A glutamate on one of the target's helices sits at the middle of the site we are looking at today, with all three binding loops of a nanobody gathered around it. The target is a bacterial acyl carrier protein, a small, acidic protein that holds growing fatty acid chains.

Here is the target: MADFEKIKSIIVEQLGVDESEVNIDAHFINDLGADSLDTVELVMALEEEFGVEISDEIAEKIQTVGDVIKHIDSLKQ

And here is the starting nanobody: QVQLVESGGGLVQAGGSLRLSCAASGIIFSRFTMAWYRQDPGKQRALVARIYIRGRTDYDDSVKGRFTISRDNAKNTVHLQMNSLKPEDTAVYYCNAERVVGDLDYWGQGTQVTVSS

Structure prediction before any mutation:
């Protein structure tokens, strides 16, 4: 799992959750308490850190921490 | 240039209170996790309190219920209200600004807190 620890750290910083709540299966809205603004800001933070562009189509597919890892890995060249 | 400037330290009797302040410049303050650390002679800095960008806080167990961290994004300041002070709280206290995105980590010069019995 590339970059999981970095992605986890970004999620903790952006959402203000405990590190122990951030696992592969965690759902941003249902488990981590994200709202729609949180989701937008999280995507922007991920784009900045990893130097990628996350399209609206990909952003709509991101529901769990695992989704982030999968899509970031596929966008990195 | 990034600057973090602490103030509010000093000498106080046990049971007393102090309010530490940290003024930040050169950063977009609302994007940083802010924290207070302490350092005892010969030891590494240890986390005392942290406040995340959305306002959640974490405290070392030894200060829970006595210390309160707060931030004012309009004034670019973070504060540590230190109540019911004990001689064990004597240390140099440092302001810290951290942002995971970009691996940014900034420190103030430290302010001495001395609690006498």
């Amino acid at each position: 799992m590339a970059d999981f620890e970095k992605i986890k750290s970004i999620i903790v910083e952006q959402l203000g959750v405990d590190e122990s709540e951030v696992n592969i299966d965690a759902h941003f809205i249902n488990d981590l308490g994200a709202d729609s603004l949180d989701t937008v800001e999280l995507v922007m933070a991920l784009e900045e850190e990893f130097g990628v562009e996350i399209s609206d189509e990909i952003a709509e597919k991101i529901q769990t921490v695992g989704d982030v890892i999968k899509h970031i890995d596929s966008l990195k060249q | 240039q990034v600057q973090l400037v602490e103030s509010g330290g000093g000498l106080v009797q046990a049971g007393g209170s102090l309010r530490l302040s940290c003024a930040a410049s050169g950063i977009i303050f609302s994007r940083f996790t802010m924290a207070w650390y302490r350092q005892d002679p010969g030891k590494q800095r240890a986390l005392v309190a942290r406040i995340y960008i959305r306002g959640r806080t974490d405290y070392d167990d030894s200060v829970k219920g006595r210390f309160t961290i707060s931030r004012d994004n309009a004034k670019n300041t973070v504060h540590l209200q230190m109540n019911s002070l004990k001689p064990e709280d004597t240390a140099v206290y440092y302001c810290n600004a951290e942002r995971v995105v970009g691996d940014l980590d900034y420190w103030g010069q430290g302010t001495q807190v001395t609690v006498s019995s």

Every structure and binding effect I describe is computed, and none has been measured. Numbering runs sequentially along each chain, without an antibody scheme.

That glutamate is the target's E13. The binder's CDR2 lies along the stretch from V12 to V17 and reaches D38, while CDR3 spans helical residues from K6 to E49. Each variant is compared with the parent sequence, meaning the best design so far.

We begin in CDR2, with R to E at position 54. The arginine rests against the target's L15 and forms a salt bridge with D38. This variant is predicted to destabilize the complex severely, and no reliable pose emerges. The likely reason is that reversing the charge turns attraction to D38 into repulsion.

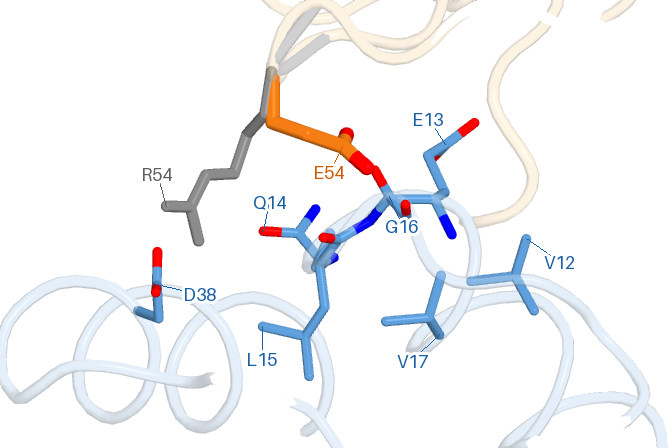
R to E at position 54, laid onto the parent's pose near L15 and D38, with the old side chain gray, the new one orange and target residues blue. Dashes in these pictures mark polar contacts in a single prediction; the description keeps to bonds found in a majority of the models.

Next is R to A at position 56, where the arginine lies over the target's G16 and V17 and hydrogen-bonds to their backbone. Predicted binding is essentially unchanged, so we keep the parent sequence. Alanine still touches G16, and the binder's Y52 now does too, which may offset the lost hydrogen bonds.

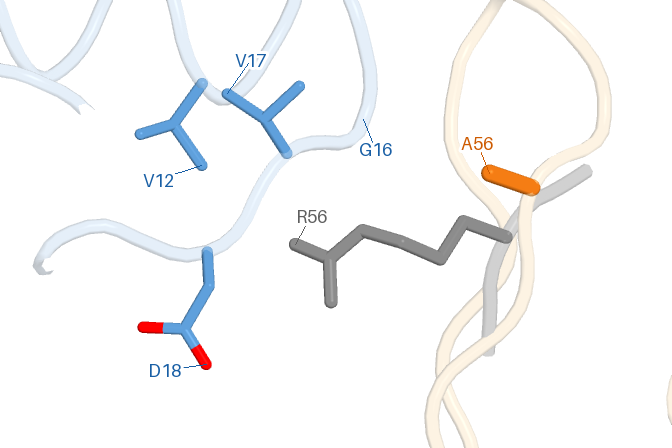
R to A at position 56, with the target's V12, G16, V17 and D18.

In CDR1, take T to I at position 33. The threonine hydrogen-bonds to the target's E13. The variant underperforms in silico. Isoleucine reaches E13 but has no hydroxyl to offer, so the carboxylate probably trades a polar partner for a greasy neighbor.

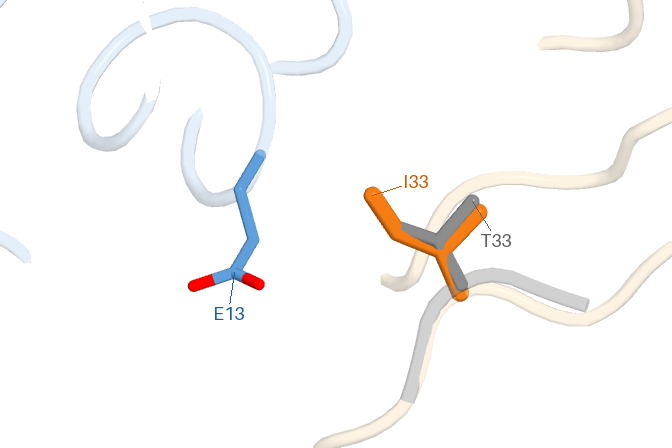
T to I at position 33, beside the target's E13.

Now to CDR3, and D to M at position 103. The aspartate forms a salt bridge with the target's K6, but also sits near the like-charged E49. The mutation is expected to reduce affinity. Methionine finds no lasting contact, and although the binder's Y52 and R54 gain some elsewhere, the bridge to K6 seems to be worth more.

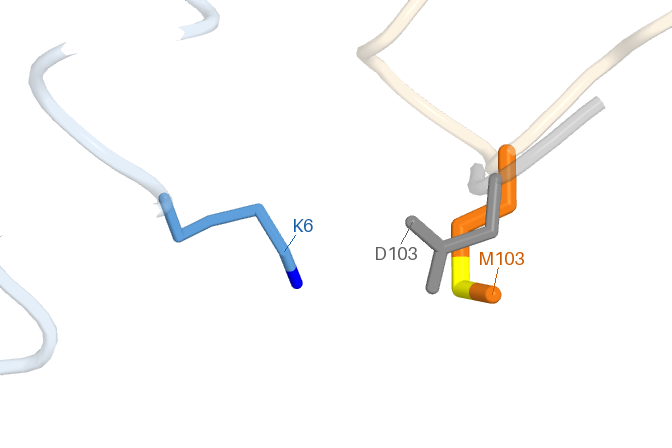
D to M at position 103, with the target's K6.

Consider V to A at position 100. Valine sits against the target's S9, I10 and E13, and its backbone hydrogen-bonds to E13. This mutation is predicted to boost binding, and we carry it forward. Alanine still touches S9 and I10, its backbone now bonds to K6 as well as E13, and the binder's D103 no longer crowds E49. A smaller side chain may let the loop settle closer to the helix.

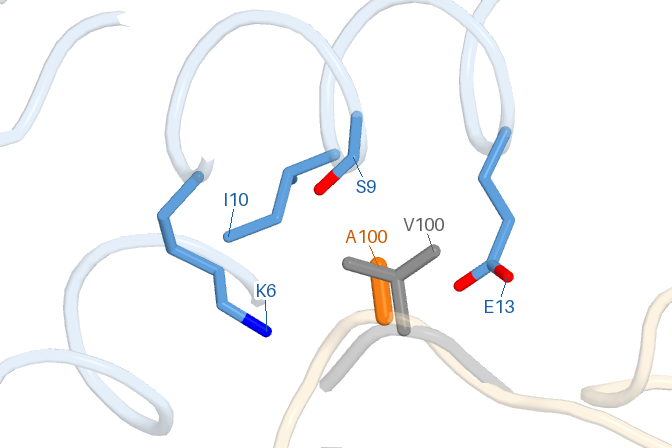
V to A at position 100, among the target's K6, S9, I10 and E13.

Back in CDR2 we have I to L at position 53, where isoleucine leans on the target's E13 and Q14. The variant outperforms its parent in silico and becomes the new parent sequence. Leucine touches the same residues, so the contacts do not explain the gain. Its different branching may simply fit better.

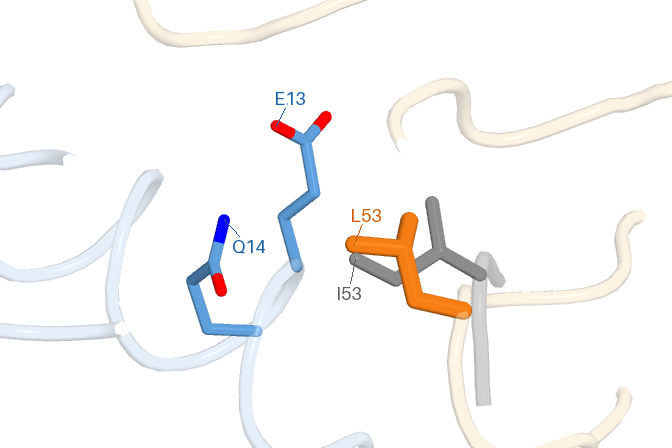
I to L at position 53, against the target's E13 and Q14.

Then comes R to N at position 31, a CDR1 residue that only grazes the target's E13. By the score, the variant is on a par with the parent sequence, which stays. Asparagine is just as peripheral, suggesting that this side chain contributes little.

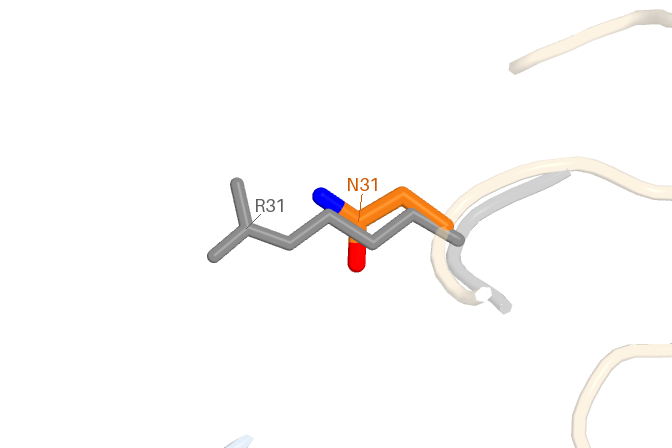
R to N at position 31, with no target residue close enough to be drawn.

What about Y to I at position 52? In the current parent, the tyrosine covers the target's V12 and G16. The prediction is diminished binding. Isoleucine merely brushes the stretch from E13 to G16, and the loop's contacts shift: the binder's L53 loses E13, R56 moves from G16 to L15, and R54 picks up D35 and L37. The broad ring may be what holds CDR2 in register.

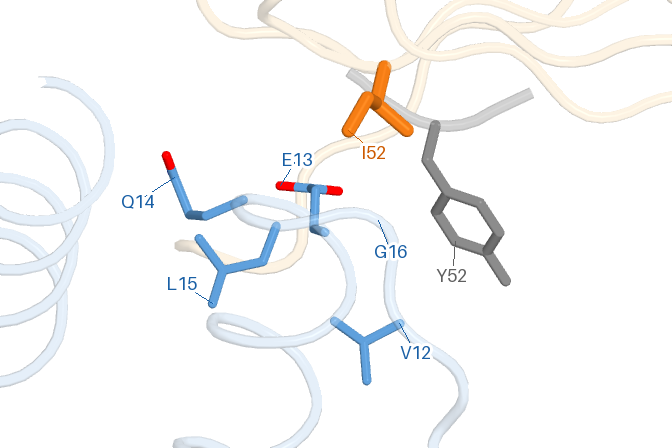
Y to I at position 52, along the target's V12 through G16.

We return to CDR3 for A to L at position 100. Alanine touches the target's S9 and I10, with backbone hydrogen bonds to K6 and E13. The variant is far inferior by the score, and its placement on the target is uncertain. Since even valine trails alanine, leucine is probably too bulky for this space.

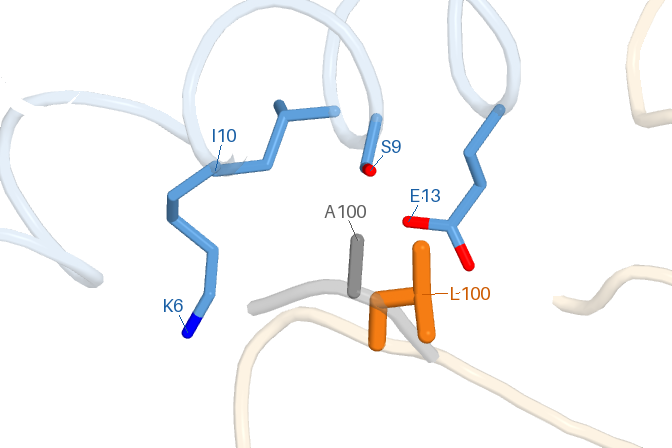
A to L at position 100, with the target's K6, S9, I10 and E13.

Now L to H at position 53, replacing the leucine that lies against the target's E13 and Q14. Affinity is expected to fall sharply, and there is no dependable pose to inspect. A rigid, polar ring may fit poorly where both aliphatic side chains are accommodated.

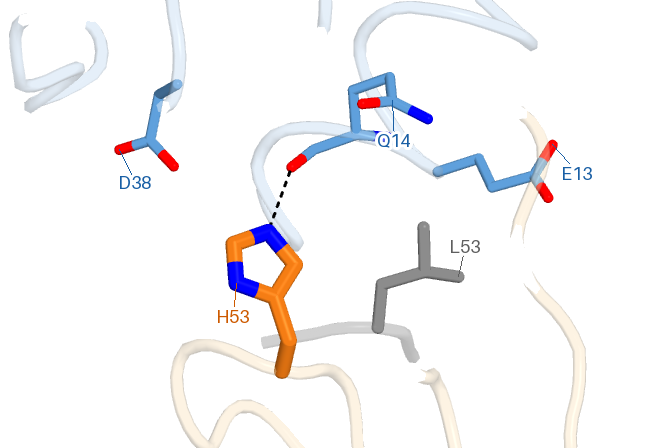
L to H at position 53, near the target's E13, Q14 and D38.

This variant combines R to K at position 56 with A to T at position 100. The arginine bonds to the backbone of the target's G16 and V17, while the alanine sits against S9 and I10 and bonds to K6 and E13. The pair underperforms badly in silico. Lysine keeps only contact with G16, threonine adds a hydrogen bond to E13 but loses the one to K6, and the binder's Y52 leaves V12. Crowding at position 100 would fit what we have seen, but we cannot divide the blame.

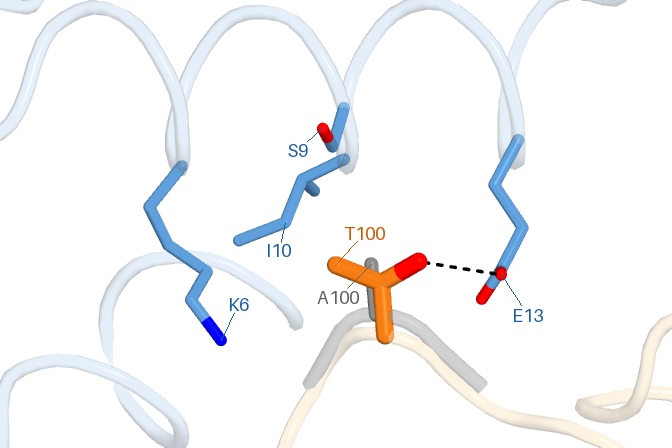
A to T at position 100, with the target's K6, S9, I10 and E13.

Another pair is E to S at position 98 with G to N at position 102. The glutamate is at the fringe of the target's E13, and the glycine's backbone hydrogen-bonds to E49. Together they are predicted to stabilize the complex, and both enter the parent sequence. The contacts stay the same and offer no explanation. Removing a negative charge near an acidic surface might help, though neither mutation is tested alone.

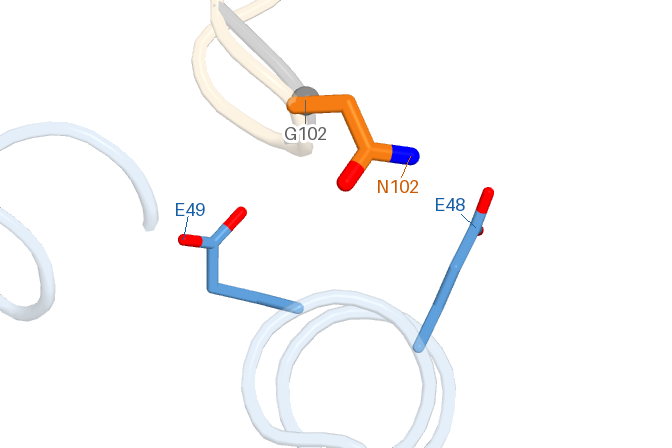
G to N at position 102, beside the target's E48 and E49.

Take L to D at position 53 together with D to N at position 103. Leucine rests on the target's E13 and Q14, and aspartate pairs with K6. We see a large drop in predicted binding, with no trustworthy pose. One mutation puts a negative charge beside E13 and the other removes the charge that pairs with K6, so either or both could be responsible.

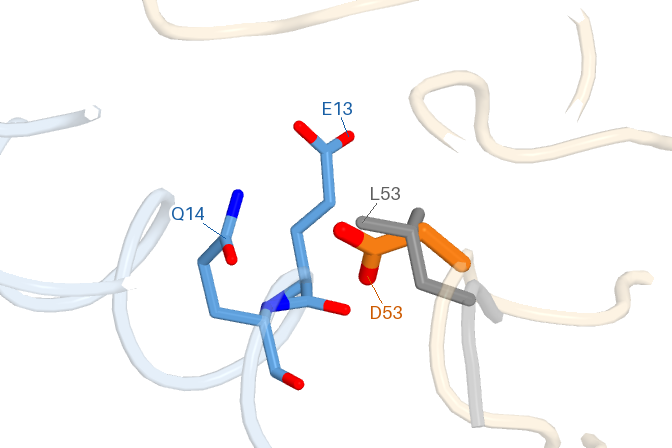
L to D at position 53, laid onto the parent's pose beside the target's E13 and Q14.

Next, V to L at position 101. Valine nestles among the target's I10, A45, E48 and E49. The mutation is predicted to destabilize the complex greatly, leaving the binding mode unresolved. Both side chains are hydrophobic, so I infer that the problem is shape, with leucine reaching too far for a shallow hollow between helices.

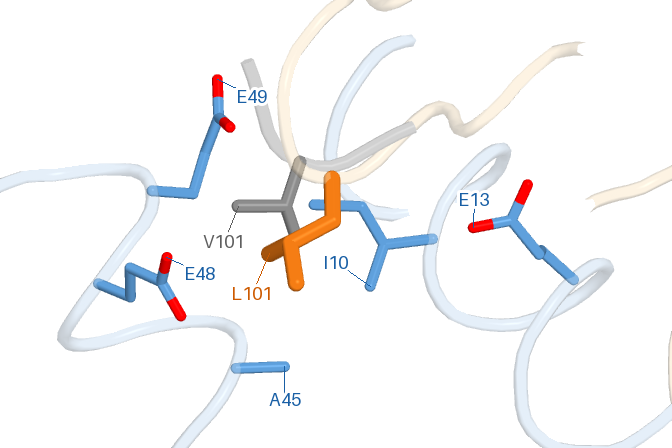
V to L at position 101, among the target's I10, E13, A45, E48 and E49.

Now R to L at position 56. In this parent the arginine lies over the target's G16 and V17, bonds to the V17 backbone and forms a salt bridge with D18. The variant is inferior by the score. Leucine retains only G16. Alanine was tolerated in the starting design, which lacked the D18 bridge, so arginine may matter more now, or leucine's bulk may be awkward here.

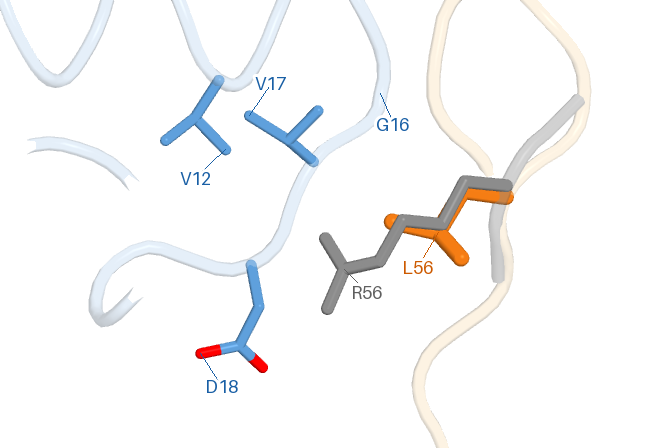
R to L at position 56, with the target's V12, G16, V17 and D18.

Consider R to K at position 99, where arginine forms a salt bridge with the target's E48. This is expected to reduce affinity. Lysine keeps the charge but only skims E13 and E48, suggesting that the bridge needs arginine's reach and broad guanidinium group.

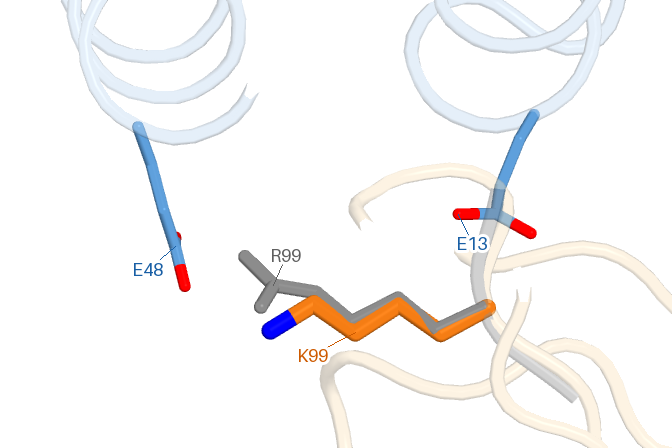
R to K at position 99, with the target's E13 and E48.

And we have N to E at position 102, whose backbone hydrogen-bonds to the target's E49. Here the variant underperforms in silico. The backbone bond survives, but the new carboxylate lies close to E48, and repulsion is the probable cost.

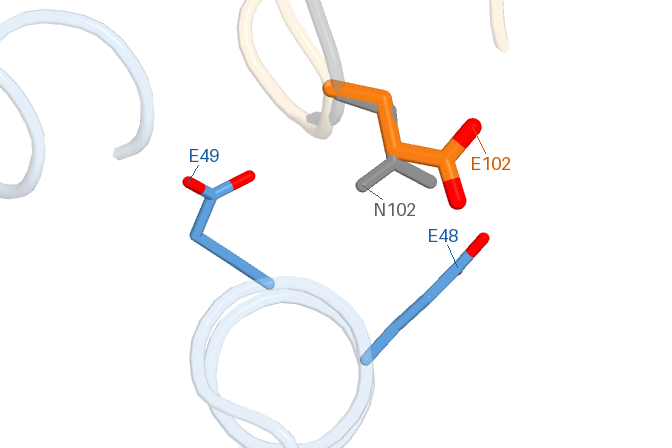
N to E at position 102, next to the target's E48 and E49.

The best design overall therefore carries I to L at position 53, E to S at position 98, V to A at position 100 and G to N at position 102. It is far superior to the start by the score, and its interface is predicted with confidence.

Here is its sequence: QVQLVESGGGLVQAGGSLRLSCAASGIIFSRFTMAWYRQDPGKQRALVARIYLRGRTDYDDSVKGRFTISRDNAKNTVHLQMNSLKPEDTAVYYCNASRAVNDLDYWGQGTQVTVSS

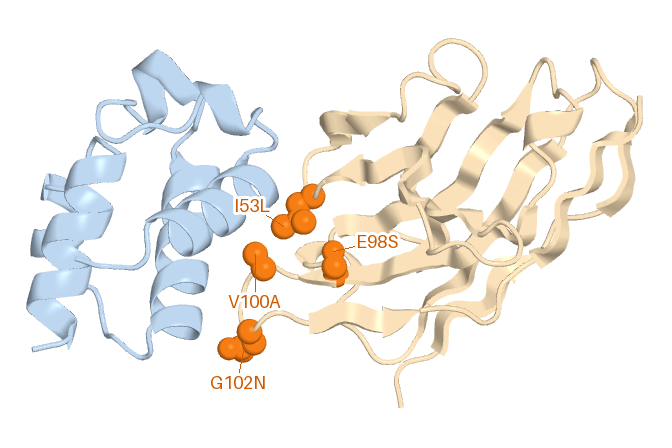
The final complex, with the target pale blue, the binder pale orange and the side chains that differ from the start as orange spheres.

So what does this target want? The predictions favor a close fit around E13, with a hydrogen-bonding threonine at binder position 33, an aromatic ring at 52 over V12, and leucine at 53 against E13 and Q14. In CDR3 they favor a small alanine at 100, whose backbone bonds to K6 and E13, and a compact valine at 101 between I10 and A45.

Around that core, they favor complementary charges: arginine at 54 for D38, arginine at 99 for E48, aspartate at 103 for K6 and, less decisively, arginine at 56 for D18. Neutral serine and asparagine at 98 and 102 are favored as a pair, while position 31 appears forgiving. What they tell us to avoid is extra bulk at 100 or 101, histidine at 53, lysine in place of arginine at 99, and new negative charge facing the target's carboxylates.